The target is DnaJ heat shock protein family (Hsp40) member C7.

Target sequence: MAATAECDVVMAATEPELLEDEEAKREAESFKEQGNAYYAKKDYNEAYNYYTKAIDMCPKNASYYGNRAATLMMLGRFREALGDAQQSVRLDDSFVRGHLREGKCHLSLGNAMAACRSFQRALELDHKNAQAQQEIGSQCQKYTSLESAHLVWMRPWSQ

Starting nanobody, numbered sequentially along the chain: QVQLQESGGGLVQAGGSLRLSCAASGTGVWILVMGWYRQAPGKEREFVAAINLGGKTEYADSVKGRFTISRDNAKNTVYLQMNSLKPEDTAVYYCAVLALSYRTGRREAYWGQGTQVTVSS

Co-folded model of the target and the binder:
């Protein structure tokens, strides 16, 4: 089937369609860079607008959704942030940062189990990822603690 | 729920080595901690080794330095490399798994059927 992660243009393209894809990619990257600049200034509403423009130009770019998710997190719009984080990993399951952001969104929504699953996925993709290791160690202790595992494993067997 | 496939047991002379494996599979669950317990005839089941998702390990004092636990998170498989085996290591070795059900949020223990390890002097 068709290749994934390509930047798509809405209108059907003719022979110069490769040039139009490159223009769309450049424009989307420019919008992302402007979003980054506003994000750095803590103008999260403008950052959101520019990441949305990047997405409108290239709706299959996982990192744009990841950036918008981070922005929505700073705005306290956690359910929207989760949606964007999930879209980023749906578009690119190997996007480690997307999984980390999904996990952080789940934490903000009080879903510790789902958060830890996301952090585990990030660690599977990047075994040396410090953030994933830290989050699993600090946020997932009640699920992964060796001490608590002994308590469950040693419960009496019932008939 | 969770299915466990154990392998690697057998008969070995003192000083020898064996490698046990246990693959966990199941839908709707998250495999959190994997490990090994063992039980010799007439004795209580005792802890051998465990490893969590982050790679943190724990060993019984009696096996430290001789046994190494590891896991492949992508395959949900735990391994126990047993070196410098002694007759007192003779036991049935049980894979132990702690899994979380996504549906209930409860952590549950799962045990393998056991694999015999016999170390002759």
């Amino acid at each position: 089937m068709a290749a994934t992660a390509e930047c798509d243009v809405v209108m059907a393209a003719t022979e110069p369609e490769l040039l139009e894809d490159e223009e769309a990619k450049r424009e989307a990257e420019s919008f992302k860079e402007q979003g980054n600049a506003y994000y750095a200034k803590k103008d999260y509403n403008e950052a959101y607008n520019y990441y949305t423009k990047a997405i409108d130009m290239c709706p299959k770019n996982a990192s744009y959704y990841g950036n918008r998710a981070a922005t929505l997190m700073m705005l306290g719009r956690f359910r929207e942030a989760l949606g964007d984080a999930q879209q980023s990993v749906r578009l690119d399951d190997s996007f480690v940062r997307g999984h980390l952001r999904e996990g952080k969104c789940h934490l903000s929504l009080g879903n510790a189990m789902a958060a830890c699953r996301s952090f585990q996925r990030a660690l599977e993709l990047d075994h040396k990822n410090a953030q994933a290791q830290q989050e699993i160690g600090s946020q997932c202790q009640k699920y992964t603690s060796l001490e608590s595992a002994h308590l469950v494993w040693m419960r009496p067997w019932s008939q | 729920q969770v299915q466990l496939q154990e392998s690697g047991g057998g008969l070995v002379q003192a000083g020898g080595s064996l490698r046990l494996s246990c693959a966990a599979s199941g839908t709707g669950v998250w495999i959190l901690v994997m490990g090994w317990y063992r039980q010799a005839p007439g004795k209580e089941r005792e802890f051998v080794a465990a490893i969590n998702l982050g790679g943190k390990t724990e060993y019984a004092d009696s096996v430290k330095g001789r046994f190494t636990i590891s896991r492949d998170n992508a395959k949900n498989t735990v391994y126990l490399q047993m070196n410098s085996l002694k007759p007192e290591d003779t036991a049935v070795y049980y894979c132990a798994v702690l899994a979380l059900s996504y549906r209930t949020g409860r952590r549950e223990a799962y045990w393998g059927q056991g694999t015999q390890v016999t170390v002759s002097s």

All structures and binding changes here are computed predictions, not experimental observations.

## Trial 1: CDR1 and CDR2

Should I expect W30M with G54I to boost binding? Yes, a boost is predicted, and both carry forward.

The binder's W30 lies against target M113, C116 and R117 and hydrogen-bonds to Q120. Methionine covers C116, R117 and Q120 without that bond, and binder Y102 loses its bond to R117. Where glycine only grazes target L123, I54 rests on I136. This new hydrophobic contact may outweigh the lost bonds, though neither substitution is tested alone.

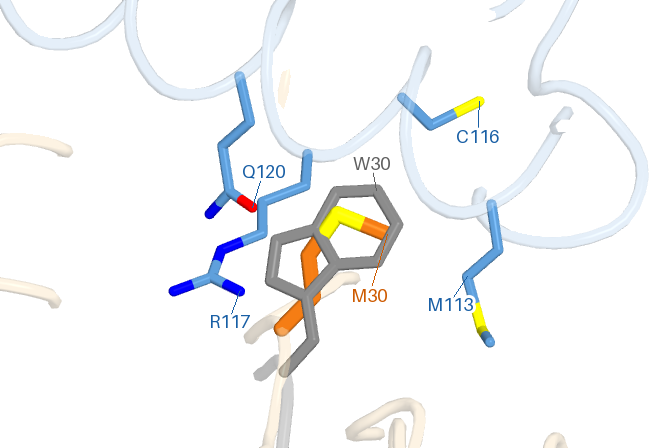
W30M beside target M113, C116, R117 and Q120, with the old side chain gray, the new one orange and target residues blue. The close-ups each come from a single predicted structure, whose polar contacts are dashed; a bond that most other predictions lack is treated as absent in the text.

## Trial 2: Two leucines

Are G35L and A50L worth making? Probably not; binding is predicted to fall sharply.

The binder's G35 brushes target W153, and A50 sits against it. With leucines, the model finds no reliable placement for the binder, perhaps because there is too little room beside the tryptophan. Neither is kept.

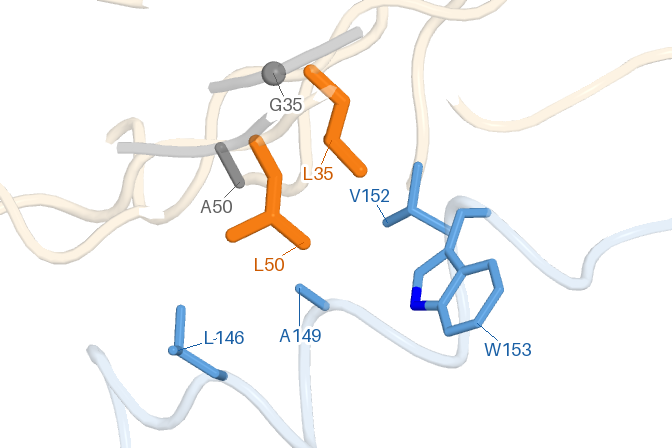
A50L and G35L near target L146, A149, V152 and W153.

## Trial 3: Positions 35 and 58

Do G35S and E58L make this a weaker binder? Yes, a much weaker one is predicted, so both are dropped.

In the best design so far, G35 and E58 only skim target W153 and L146, respectively. Those light contacts do not explain the result, and the variant's position on the target is uncertain.

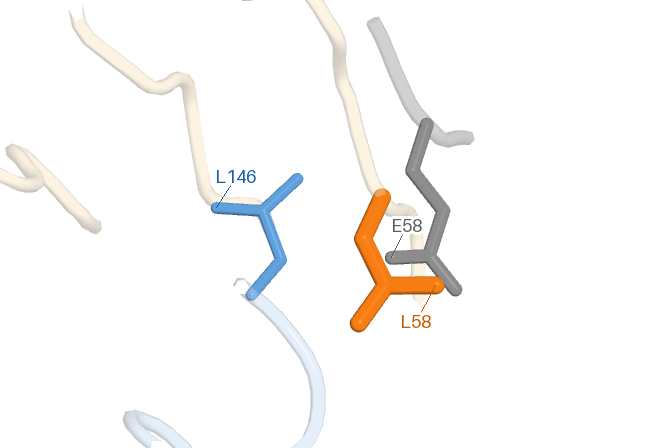
E58L beside target L146.

## Trial 4: Position 107

Should I expect R107W to boost binding? No, expect a steep decline.

The binder's R107 leans on target Y143 and hydrogen-bonds to S148 and the K142 backbone. A rigid indole probably cannot fit where the flexible arginine does, although there is no dependable complex to inspect. Arginine stays.

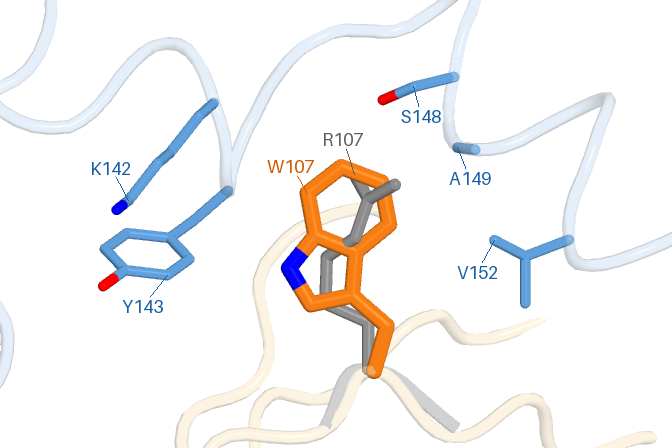
R107W, overlaid on the earlier design's pose, near target K142, Y143 and S148.

## Trial 5: Two acidic side chains

Is G35E with N52D worth a try? Probably not; a large loss of binding is predicted.

The binder's G35 lies at the edge of target W153, while N52 hydrogen-bonds to the T144 backbone. The variant cannot be placed with confidence. Glutamate may bury a charge beside the tryptophan, and aspartate lacks asparagine's hydrogen-bond donor. Both are discarded.

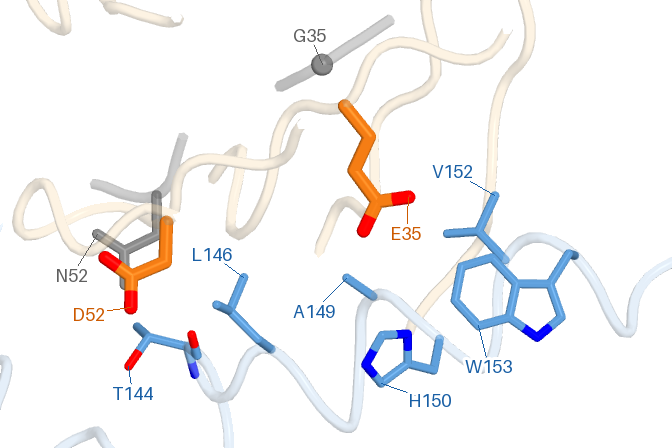
G35E and N52D near target T144, H150 and W153.

## Trial 6: Position 102

Does Y102M weaken the binder? No, it is predicted to strengthen it, and it joins the best design so far.

Both side chains rest on target M113 and R117, so the contacts alone do not explain the gain. Tyrosine's bond to R117 is already gone, and flexible methionine may settle more easily against the nonpolar parts of these residues.

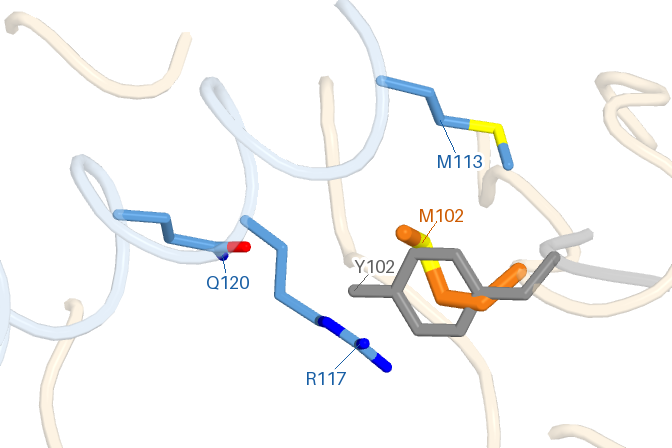
Y102M beside target M113, R117 and Q120.

## Trial 7: Positions 58 and 98

Should I expect a boost from E58R with L98F? No, a decline is predicted, and the pair is set aside.

The binder's F98 keeps leucine's contacts with target A149, V152 and W153 and adds S148, while binder R107 loses its bond to S148. R58 lies against target L146, giving up the hydrogen bond that glutamate makes to H150 in the best design so far. Binder Y37 replaces F47 in packing against H150. Either lost bond could contribute.

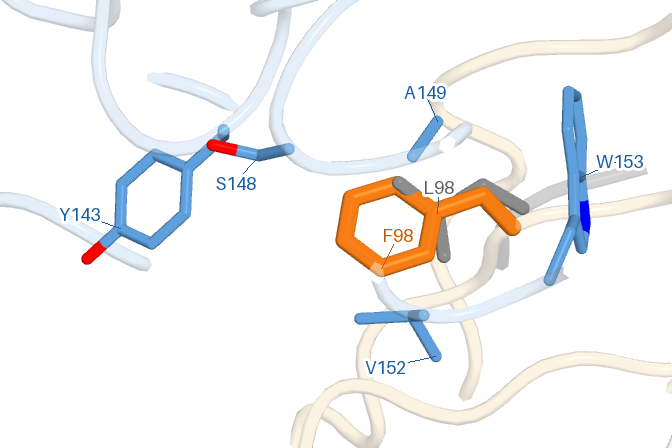
L98F among target S148, A149, V152 and W153.

## Trial 8: Tryptophan at 98

Is L98W worth it? Probably not; predicted binding falls, so leucine remains.

The binder's W98 adds target Y143 and S148 to leucine's contacts, and binder L53 picks up T144. However, binder R107 again loses its bond to S148, suggesting that a large ring at 98 competes with the arginine for space.

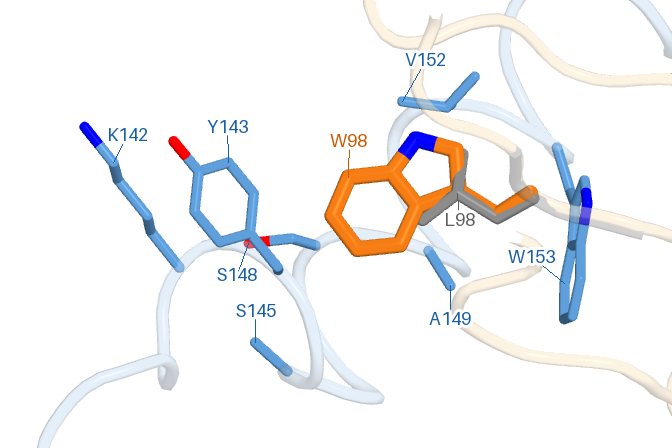
L98W among target Y143, S148, A149, V152 and W153.

## Trial 9: Within CDR1

Do M30I and L32A make a weaker binder? Yes, according to the prediction, and neither is retained.

The binder's I30 keeps target C116 and R117 but misses Q120, which methionine reaches. A32 touches target T144 in place of leucine's partner, Y143, and binder R107 loses its bond to S148. The shorter side chains may cover this surface less well.

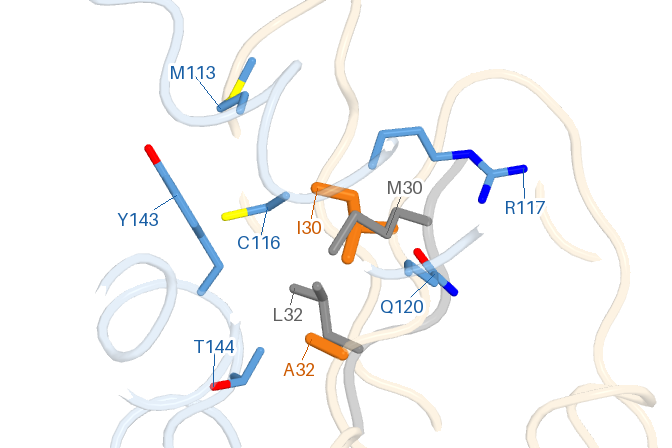
M30I and L32A near target C116, R117, Q120, Y143 and T144.

## Trial 10: Positions 31 and 53

Should I expect I31F with L53R to improve binding? No, expect a large drop.

The binder's I31 hydrogen-bonds through its backbone to target Q120, and L53 nestles against Q120 and I136. No trustworthy arrangement emerges for the variant. Extra bulk, or a charge beside hydrophobic I136, might be responsible. Both substitutions are left behind.

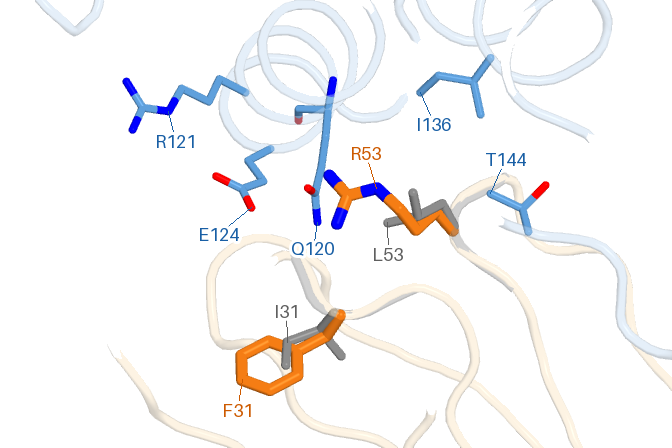
L53R and I31F, overlaid on the earlier design's pose, near target Q120, E124 and I136.

## Trial 11: All three loops

Are L32S, L53P, L98F and R107Q worth making together? Probably, yes. A gain in binding is predicted, and all four carry forward.

The binder's S32 exchanges leucine's packing against target Y143 for a hydrogen bond to its backbone, while binder M30 now reaches Y143. P53 keeps target Q120 and trades I136 for T144. F98 again adds target S148. Q107 gives up arginine's bonds to target K142 and S148, and only grazes K142, V152 and R155.

Those bonds are evidently dispensable in this combination. Phenylalanine may fit better without the long arginine nearby, but no single substitution can take the credit.

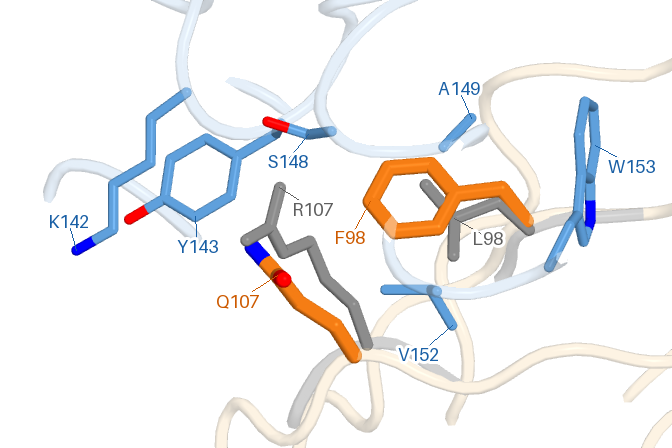
L98F and R107Q near target K142, S148, V152 and W153.

## Trial 12: Position 109

Does A109T weaken binding? Yes, greatly, in the prediction, so alanine stays.

The binder's A109 fits against target V152 and W153. Threonine still touches W153 and hydrogen-bonds to it, but the V152 contact disappears, as does the bond from binder V97's backbone to W153. The hydroxyl may draw the tryptophan's only side-chain donor away from a better partner.

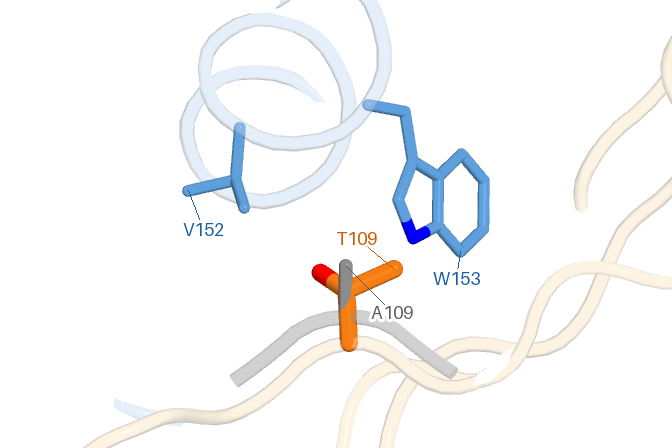
A109T beside target V152 and W153.

## Trial 13: Four substitutions

Should I expect I31T, I54V, L100I and E108D to boost binding? No, a severe decline is predicted, and none is kept.

Beforehand, the binder's I31 backbone bonds to target Q120, I54 meets Q133 and I136, L100 meets M113 and Y143, and E108 skims V152. Modest shape changes may add up, but without a credible model of the complex, the cause stays unclear.

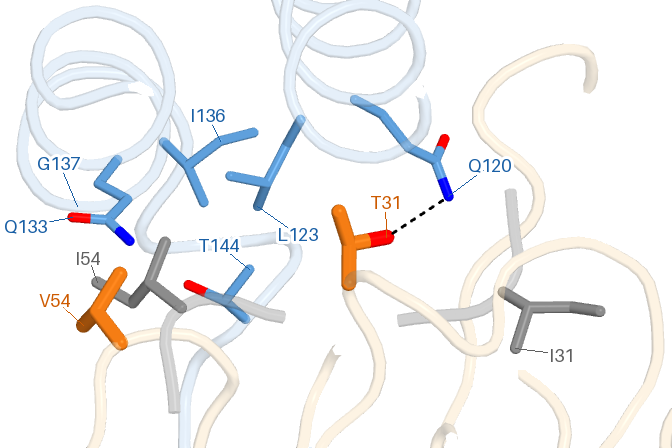
I54V and I31T near target Q120, Q133 and I136.

## Trial 14: Neighbors in CDR3

Is V97Q with F98Y worthwhile? Probably not; binding is expected to fall a long way, and the pair is dropped.

The binder's Q97 preserves the backbone bond to target W153, and Y98 retains phenylalanine's partners. The differences appear in CDR1: M30 and S32 lose their hold on target Y143, and V33 loses L146, while I31 gains C116, Q120 and Y143. The added polar groups may shift how the binder sits.

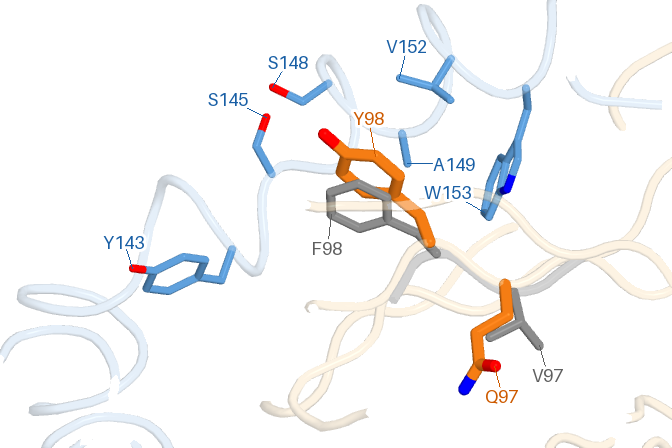
F98Y and V97Q near target Y143, S148, V152 and W153.

## Trial 15: Positions 54 and 98

Do I54S and F98L make this a weaker binder? Yes, far weaker by prediction, so neither is adopted.

The binder's S54 finds no lasting replacement for isoleucine's contacts with target Q133 and I136, and L98 loses S148. Binder M30 leaves target Y143, and P53 leaves Q120. In the framework, N73 moves from target E124 to L123, and N76 bonds to E124. Shrinking two hydrophobic side chains plausibly loosens the fit, though their effects cannot be separated.

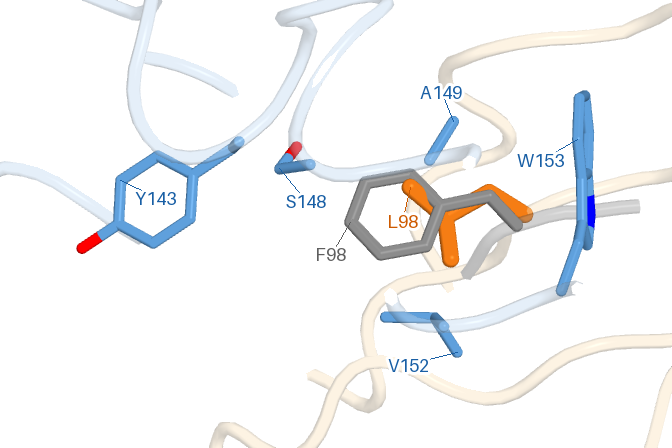
F98L among target S148, A149, V152 and W153.

## The resulting design

The overall best design comes from trial 11 and carries W30M, L32S, L53P, G54I, L98F, Y102M and R107Q. It is predicted to bind far better than the start, with moderate confidence in the modelled interface.

Final sequence: QVQLQESGGGLVQAGGSLRLSCAASGTGVMISVMGWYRQAPGKEREFVAAINPIGKTEYADSVKGRFTISRDNAKNTVYLQMNSLKPEDTAVYYCAVFALSMRTGRQEAYWGQGTQVTVSS

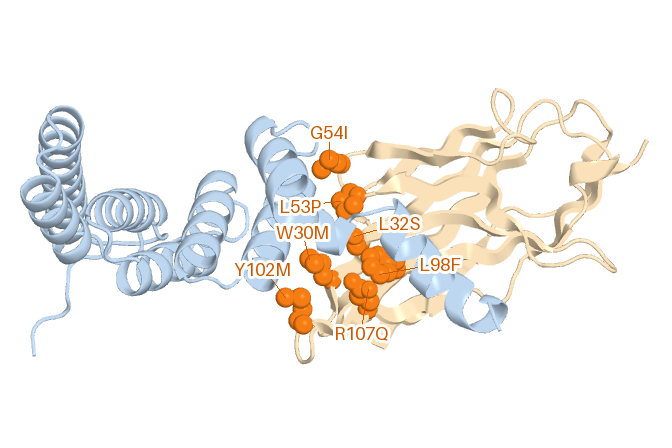
The final complex, with the target pale blue, the binder pale orange and side chains that differ from the start as orange spheres.

## What this target wants

The predictions favor a close, largely nonpolar fit around target W153. The binder supplies V33, Y37, F98 and W111, small residues at 35, 50, 96 and 109, and a backbone hydrogen bond from V97.

They also favor hydrophobic side chains farther out: binder M30, L100 and M102 across target M113, C116, R117 and Y143, and I54 against target Q133 and I136. Hydrogen bonds link binder Y37 and E58 to target H150, S32 and N52 to the target backbone at Y143 and T144, and the I31 backbone to target Q120. Only Y102M shows a predicted gain by itself; F98 is favored in company with S32, P53 and Q107.

On the binder, the predictions argue against threonine at 109 and against tryptophan at 98 or 107. Less certainly, because the substitutions come in groups, they discourage enlarging G35 or A50, replacing E58, shrinking I54, and adding polarity at 97 and 98.